Student: What is the target?

Tutor: An Odoribacter splanchnicus protein containing an autotransporter adhesin head GIN domain; our sequence may be one domain of it. The site is mostly strands and adjoining loops.

Student: Here is the target: MKTILLILTLIITNEVYSQTFKVSDLKIYGLSDEETQKKKKDGLGAKIELIFYEKSVKVIIYEQNGEIDDEVVLDQDDKNKNRYVNIQKDARSTLKIELTLNTIINYIHSATLSTSWKKVDSYGRSYKEGSIDITLKRD

And the starting binder, a nanobody: QVQLQESGGGLVQAGGSLRLSCAASGSISSYGNVGWYRQAPGKQREFVAISDGPDPDLAGSVKGRFTISRDNAKNTVYLQMNSLEPEDTAVYYCNVFDPPKRYWGQGTQVTVSA

Structure prediction before any mutation:
């Protein structure tokens, strides 16, 4: 009885590691000055939670009221274990989300969350592109 | 957060017409990339139409038959499909790309019988 329950518990539960960060800086390209200032004002100090799985991370971005603003799962890079990426492409656009960890002896000191996009016209020419680079620091 | 709901799909005979609607729960901004995509069984999802950007466009296979439009006051994007052919049979998805976020609808089935 005890052994079977312990085995089932071990099989069902995955190791999950969670850390909470605050947005300490934003570098924004490809938006108007008004949009840039609004995103910096709303984004600075925002809570971000990283939930690590064996080969992926879930990124959760919170609003000030505690509700989830956005969440996305990024896959660990095969060659750089501190890098996680999600690339979404369609016929006219690319959205890339990248998390890069800054670690010291298995301790995550800070991180960069980069979102970049590109939109193309019918001739394949870029008509809108930009990025938001967010610096995450421990809370 | 934007949620998208497609409607207007169904069964139609070849040569017929359908109008697909995509209603958004939230503001579709003027900055969003709004369009329609489709996926037939066993095929990759393919571009159909885009109503945002410097030159609104349609896939070559649907030019002259399909029209895309949007009504920002109603938060709705439309795909008018005329002169339907059996090869137009697919699940049709609307998409909104308002960077840094992308939203997909759940799809609506269009079946064109010979």
């Amino acid at each position: 009885m005890k052994t079977i329950l312990l085995i089932l518990t071990l099989i069902i539960t995955n190791e999950v590691y969670s850390q909470t960060f605050k947005v300490s800086d934003l570098k924004i390209y490809g938006l108007s000055d008004e949009e840039t200032q609004k995103k910096k004002k709303d984004g600075l100090g925002a809570k971000i939670e990283l939930i690590f799985y064996e080969k992926s991370v879930k990124v959760i971005i919170y609003e000030q009221n505690g509700e989830i603003d956005d969440e996305v799962v990024l896959d660990q890079d095969d060659k750089n274990k501190n890098r996680y990426v999600n690339i979404q492409k369609d016929a006219r656009s690319t959205l890339k989300i990248e998390l890069t960890l800054n670690t010291i002896i298995n301790y995550i000191h800070s991180a960069t969350l980069s979102t970049s996009w590109k939109k193309v016209d019918s001739y394949g020419r870029s008509y809108k592109e930009g990025s938001i680079d967010i610096t995450l620091k421990r809370d | 957060q934007v949620q998208l709901q497609e409607s207007g799909g169904g069964l139609v005979q070849a040569g017929g017409s359908l109008r697909l609607s995509c209603a958004a729960s939230g503001s579709i901004s003027s900055y969003g990339n709004v369009g329609w995509y489709r996926q037939a069984p066993g095929k990759q999802r393919e571009f159909v139409a885009i109503s945002d950007g410097p030159d609104p466009d349609l896939a070559g296979s649907v030019k002259g038959r399909f029209t895309i439009s949007r009504d920002n006051a109603k938060n709705t994007v439309y795909l008018q499909m005329n002169s339907l052919e059996p090869e137009d049979t697919a699940v049709y998805y609307c998409n909104v790309f308002d960077p840094p976020k992308r939203y997909w609808g759940q799809g609506t089935q269009v079946t064109v019988s010979a």

Tutor: Numbering is sequential along each chain, not by an antibody scheme. All structures and binding outcomes here are predictions, with no measurements behind them.

Student: What does Asp57→Glu/Arg102→Phe do? Asp57 in CDR2 grazes target Arg92; Arg102 in CDR3 salt-bridges target Asp90 and hydrogen-bonds Ser93.

Tutor: Predicted binding is stronger, making this the current lead. The longer Glu57 salt-bridges Arg92, while Phe102 lies against target Gln88, Lys89, Asp90, Ser93 and Leu95. Either mutation could be responsible.

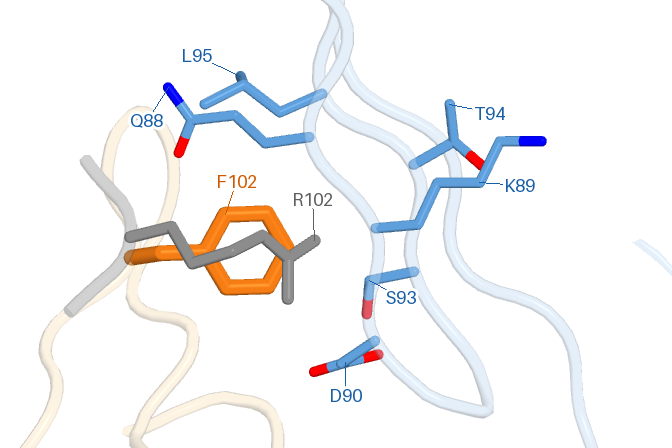
Arg102→Phe near target Gln88, Asp90 and Leu95, with the old side chain gray, the new orange and target residues blue. In every panel, a dashed line is a polar contact in that particular model; the text counts only contacts that most of the models share.

Student: And Phe102→Asp, replacing the ring on that patch?

Tutor: A large predicted loss, with no reliable pose. Aspartate probably sacrifices packing and repels target Asp90.

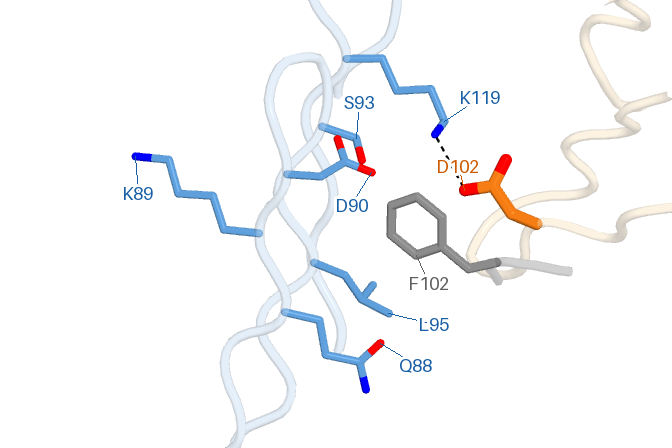
Phe102→Asp near target Gln88, Asp90 and Leu95.

Student: What about Gly32→Lys/Asn33→Phe/Ile50→Gln/Asp52→Glu? In CDR1, Gly32 brushes target Lys119 and Asn33 hydrogen-bonds Ser93 and Lys119. In CDR2, Ile50 contacts target Ala91 and Arg92, while Asp52 bonds with Lys119 and Tyr127.

Tutor: This mutant is far less likely to bind, by the model, and its placement is uncertain. Lost hydrogen bonds or crowding could explain it, but no single mutation can be blamed.

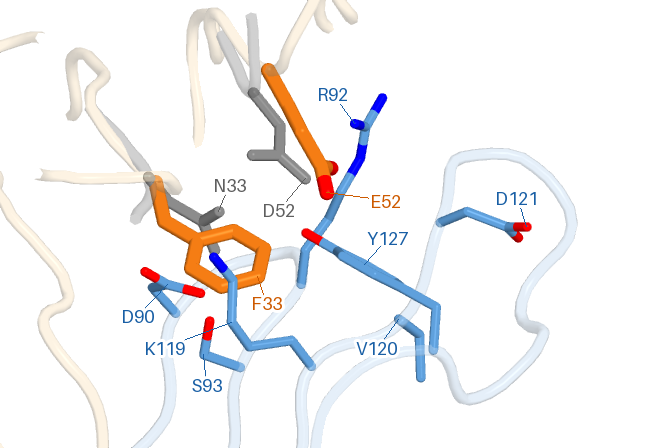
Asn33→Phe/Asp52→Glu laid onto the earlier pose, near target Ser93, Lys119 and Tyr127.

Student: Gly53→Glu? This CDR2 glycine has no consistent target contact.

Tutor: It is predicted to stabilize the complex and becomes the current lead. Glu53 has no consistent contact either, though binder Asp52 switches its salt bridge from target Lys119 to Arg92. The loop may settle differently; the contacts leave the gain unexplained.

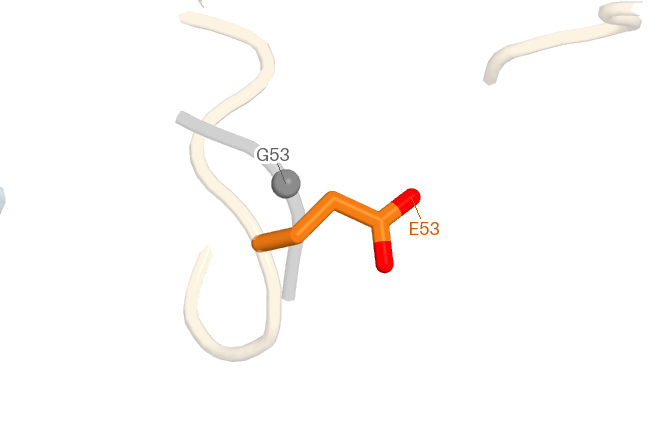
Gly53→Glu with the old binder laid onto the new pose and no target residue close enough to draw.

Student: Then Asp52→Thr, where the aspartate now rests against and salt-bridges target Arg92?

Tutor: Predicted binding is much weaker. Thr52 hardly reaches Arg92, so this lead appears to depend on that contact.

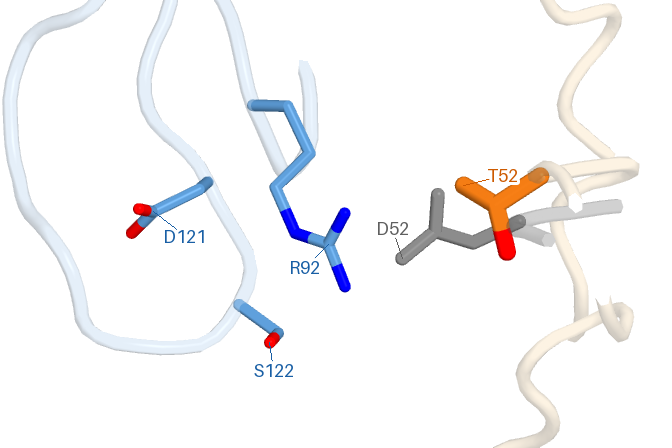
Asp52→Thr near target Arg92, Asp121 and Ser122.

Student: How about Asn95→His/Phe102→Leu? Binder Asn95 hydrogen-bonds target Asp90, and Phe102 covers the patch around target Leu95.

Tutor: The pair is predicted to destabilize the complex greatly. His95 keeps the hydrogen bond, but Leu102 touches only target Gln88 and Leu95, and the pose shifts. Reduced coverage may matter, as may the bulkier histidine.

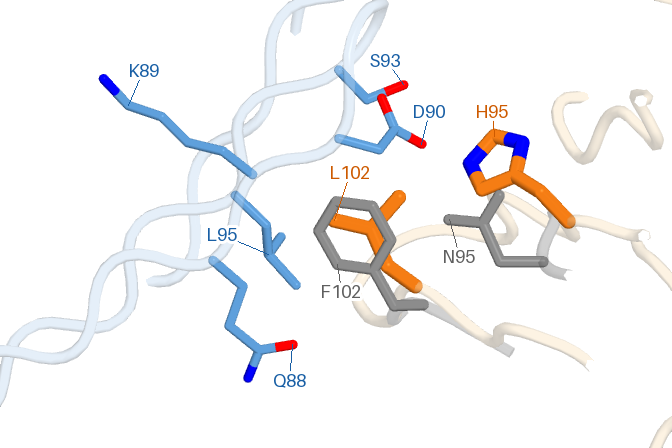
Asn95→His/Phe102→Leu near target Gln88, Asp90 and Leu95.

Student: And Phe102→Arg, exchanging that same ring for the starting residue?

Tutor: The predicted loss is large. Arg102 regains its bonds to target Asp90 and Ser93 but lacks the broad packing, and binder Ile50 and Asp52 stop packing against target Arg92. Tested alone, the ring seems more valuable than the salt bridge.

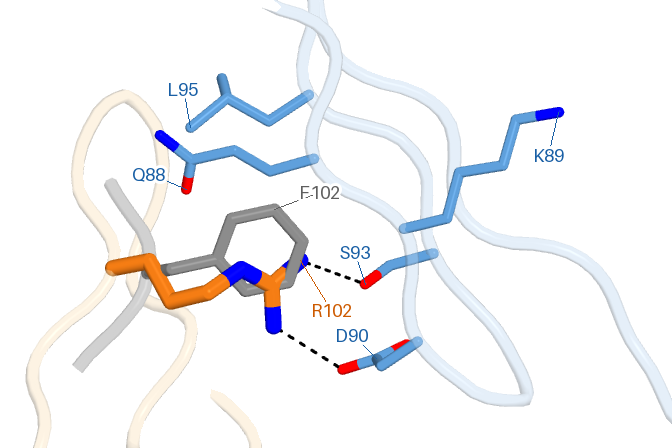
Phe102→Arg near target Asp90, Ser93 and Leu95.

Student: Next is Tyr31→Asp/Val34→Met/Asp52→Thr/Pro54→Leu. Tyr31 in CDR1 makes a backbone hydrogen bond to target Lys119, Asp52 pairs with Arg92, and Val34 and Pro54 have no lasting target contacts.

Tutor: A predicted gain, and all four carry into the current lead. Asp31 keeps the backbone bond and salt-bridges target Lys128. Thr52 rests on target Arg92, Leu54 on Asp121 and Tyr127, while Met34 makes no steady contact. Binder Asn33 gains hydrogen bonds to target Asp90, Ser93 and Lys119. Threonine was costly alone, so its companions probably compensate or help position it.

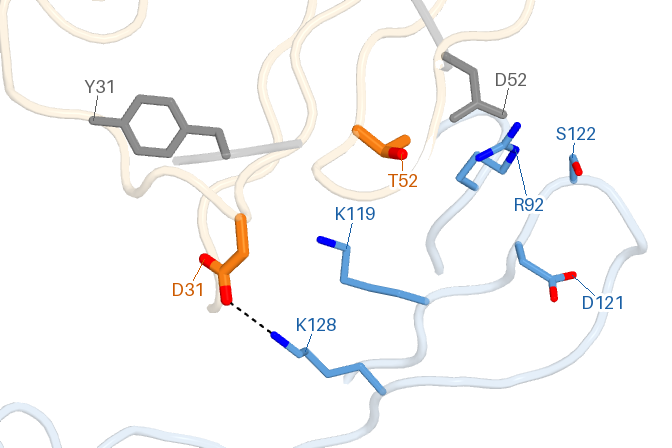
Tyr31→Asp/Asp52→Thr near target Arg92, Lys119 and Lys128.

Student: What of Phe97→Leu? This CDR3 ring sits against target Ser93, Leu95 and Trp117.

Tutor: The mutant is less likely to bind, by the model. Leu97 contacts target Lys89, Asp90 and Leu95, leaving Trp117, and binder Phe102 loses some packing. Hydrophobicity alone seems insufficient; the ring's fit against tryptophan likely matters.

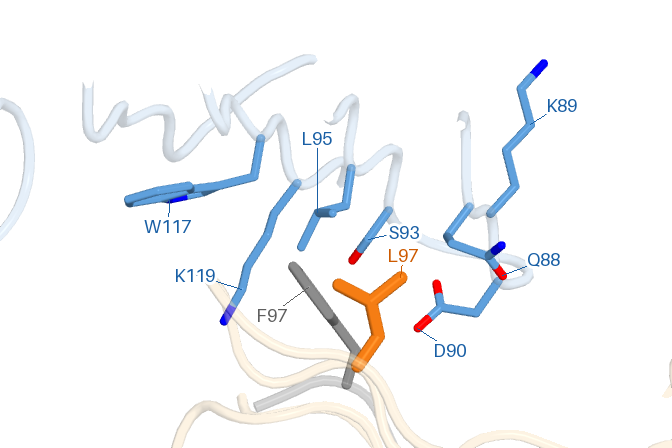
Phe97→Leu near target Asp90, Leu95 and Trp117.

Student: Asp31→Gln? The aspartate has its backbone bond to target Lys119 and salt bridge to Lys128.

Tutor: Predicted binding is essentially unchanged, so the lead keeps Asp31. Glutamine preserves the backbone bond and hydrogen-bonds Lys128, suggesting that charge is optional here.

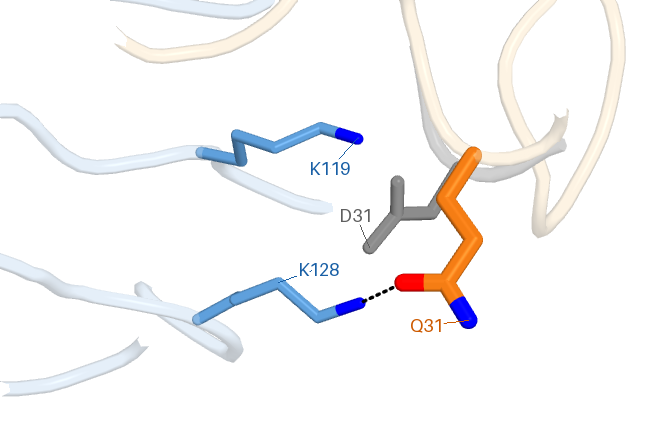
Asp31→Gln near target Lys119 and Lys128.

Student: Consider Gly32→Ser/Asp55→Gly/Lys101→Arg/Phe102→His. Gly32 skims target Lys119, Asp55 bonds with Arg92 and Ser122, Lys101 salt-bridges Asp70, and Phe102 covers its usual patch.

Tutor: Together they weaken predicted binding. Ser32 still only skims, and Arg101 pairs with both target Asp69 and Asp70. However, Gly55 loses its contacts, His102 misses target Lys89, and binder Asn33 loses its hydrogen bonds. These losses plausibly outweigh the added salt bridge.

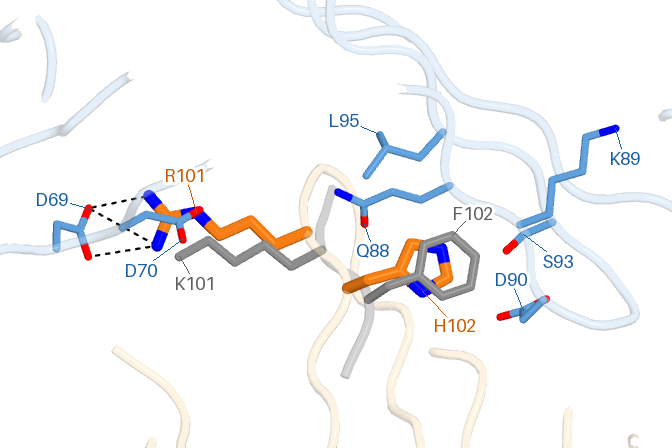
Lys101→Arg/Phe102→His near target Asp69, Asp70, Asp90 and Leu95.

Student: And Asp31→Glu/Asn33→Ser? Asp31 engages target Lys119 and Lys128; Asn33 links target Asp90, Ser93 and Lys119.

Tutor: The model predicts a loss. Glu31 preserves its contacts, whereas Ser33 holds only Lys119, and binder Ile50 and Thr52 lose packing. Serine is the likelier cause, being shorter than asparagine and offering fewer hydrogen bonds, though it isn't tested alone.

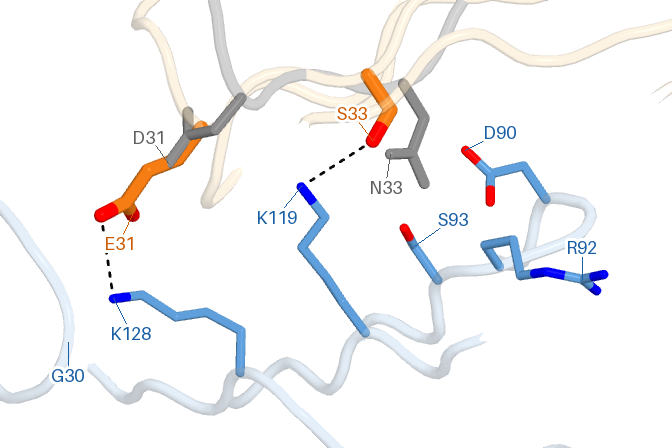
Asp31→Glu/Asn33→Ser near target Asp90, Ser93, Lys119 and Lys128.

Student: What happens with Asp31→Thr/Glu57→Gln/Phe97→Tyr/Lys101→Thr? Asp31, Glu57 and Lys101 salt-bridge target Lys128, Arg92 and Asp70, respectively, and Phe97 contacts Ser93, Leu95 and Trp117.

Tutor: Predicted binding is far weaker. Thr31 and Gln57 trade salt bridges for hydrogen bonds, Thr101 merely grazes target Leu95, and Tyr97 lies against target Ser93 and Lys119, away from Trp117. Both lost charge pairing and altered ring packing may contribute.

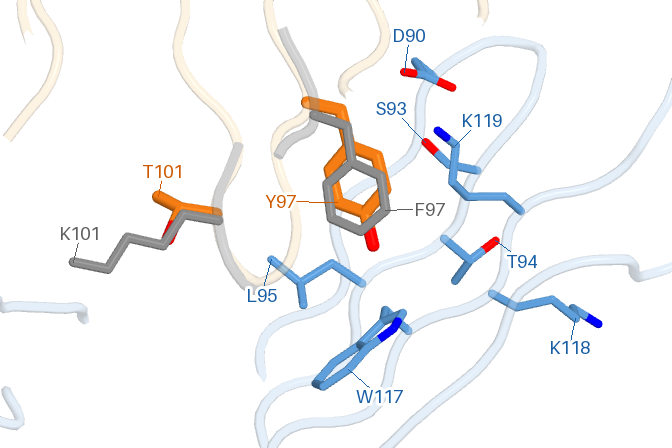
Phe97→Tyr/Lys101→Thr near target Ser93, Leu95, Trp117 and Lys119.

Student: And Ile50→Val/Phe97→Tyr? Ile50 nestles against target Asp90, Ala91 and Arg92, with Phe97 on Ser93, Leu95 and Trp117.

Tutor: This is predicted to destabilize the complex considerably. The shorter Val50 scarcely touches Arg92. Tyr97 hydrogen-bonds the backbone of target Thr94 and Lys118 but again leaves Trp117. Its hydroxyl may pull the ring out of place, although valine could also account for the loss.

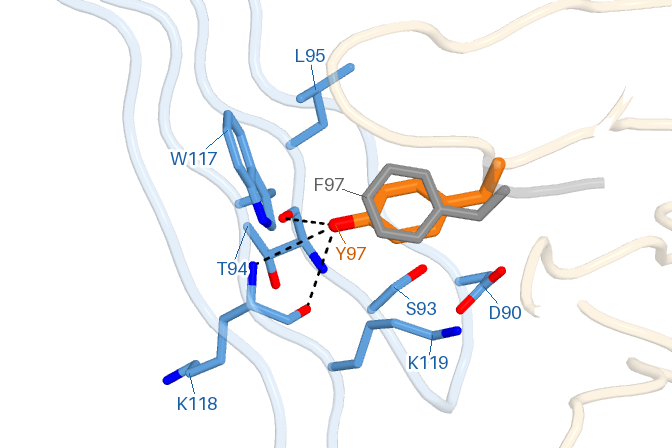
Phe97→Tyr near target Thr94, Trp117 and Lys118.

Student: What about Leu54→Met/Phe102→Tyr? Leu54 touches target Asp121 and Tyr127; Phe102 touches Gln88, Lys89, Asp90 and Leu95.

Tutor: Predicted binding holds about level, and the lead stands. Met54 retains only Tyr127. Tyr102 keeps the ring's packing and hydrogen-bonds target Ser93, while binder Asn33 loses its bond there and Asp55 its salt bridge to target Arg92. Gains and losses may cancel.

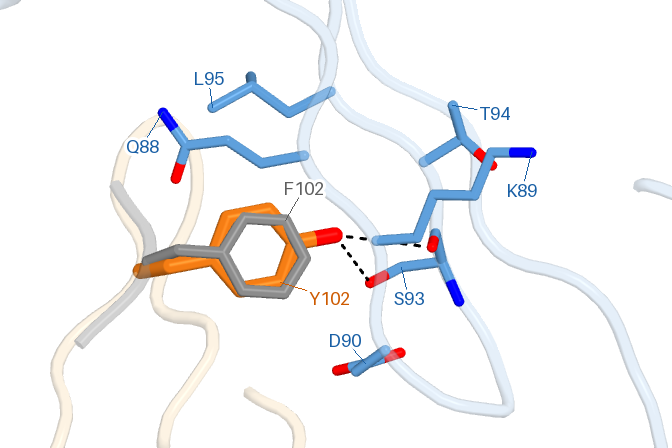
Phe102→Tyr near target Gln88, Asp90, Ser93 and Leu95.

Student: Which design is best overall?

Tutor: The one carrying Tyr31→Asp/Val34→Met/Asp52→Thr/Gly53→Glu/Pro54→Leu/Asp57→Glu/Arg102→Phe. Its predicted binding is far stronger than the starting nanobody's, with a confidently modelled interface. Here Glu53 does reach the target, salt-bridging Lys119 and Lys128 and hydrogen-bonding Tyr127.

Its sequence is: QVQLQESGGGLVQAGGSLRLSCAASGSISSDGNMGWYRQAPGKQREFVAISTELDPELAGSVKGRFTISRDNAKNTVYLQMNSLEPEDTAVYYCNVFDPPKFYWGQGTQVTVSA

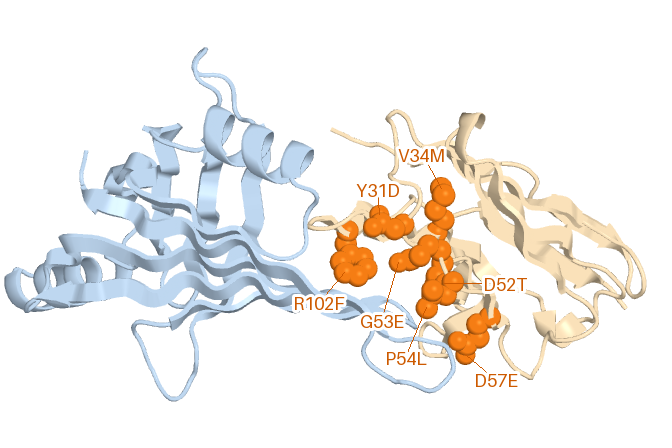
The final complex, with the target pale blue, the binder pale orange and side chains differing from the start as orange spheres.

Student: So what does this target want from a binder?

Tutor: The predictions favor two aromatic rings in CDR3: Phe97 against target Leu95 and Trp117, and phenylalanine, or perhaps tyrosine, at binder 102 over the strand around target Asp90. Nearby, binder Pro99 and Pro100 also rest on Trp117, and Lys101 pairs with target Asp70.

They also favor an acidic CDR2, with Glu53, Asp55 and Glu57 facing target Lys119, Lys128 and Arg92. Binder Asn33 supplies a hydrogen-bond network, and Ile50 supplies packing along target Asp90 to Arg92. Binder position 31 accepts aspartate or glutamine, while Thr52 suits only the right neighbors.

The predictions argue against aspartate or arginine at binder 102 and leucine at 97. Less certainly, since these come in combinations, they disfavor tyrosine at 97, shorter side chains at 33 and 50, and stripping charges from CDR2. Added hydrogen bonds or salt bridges seem a poor trade for well-seated rings.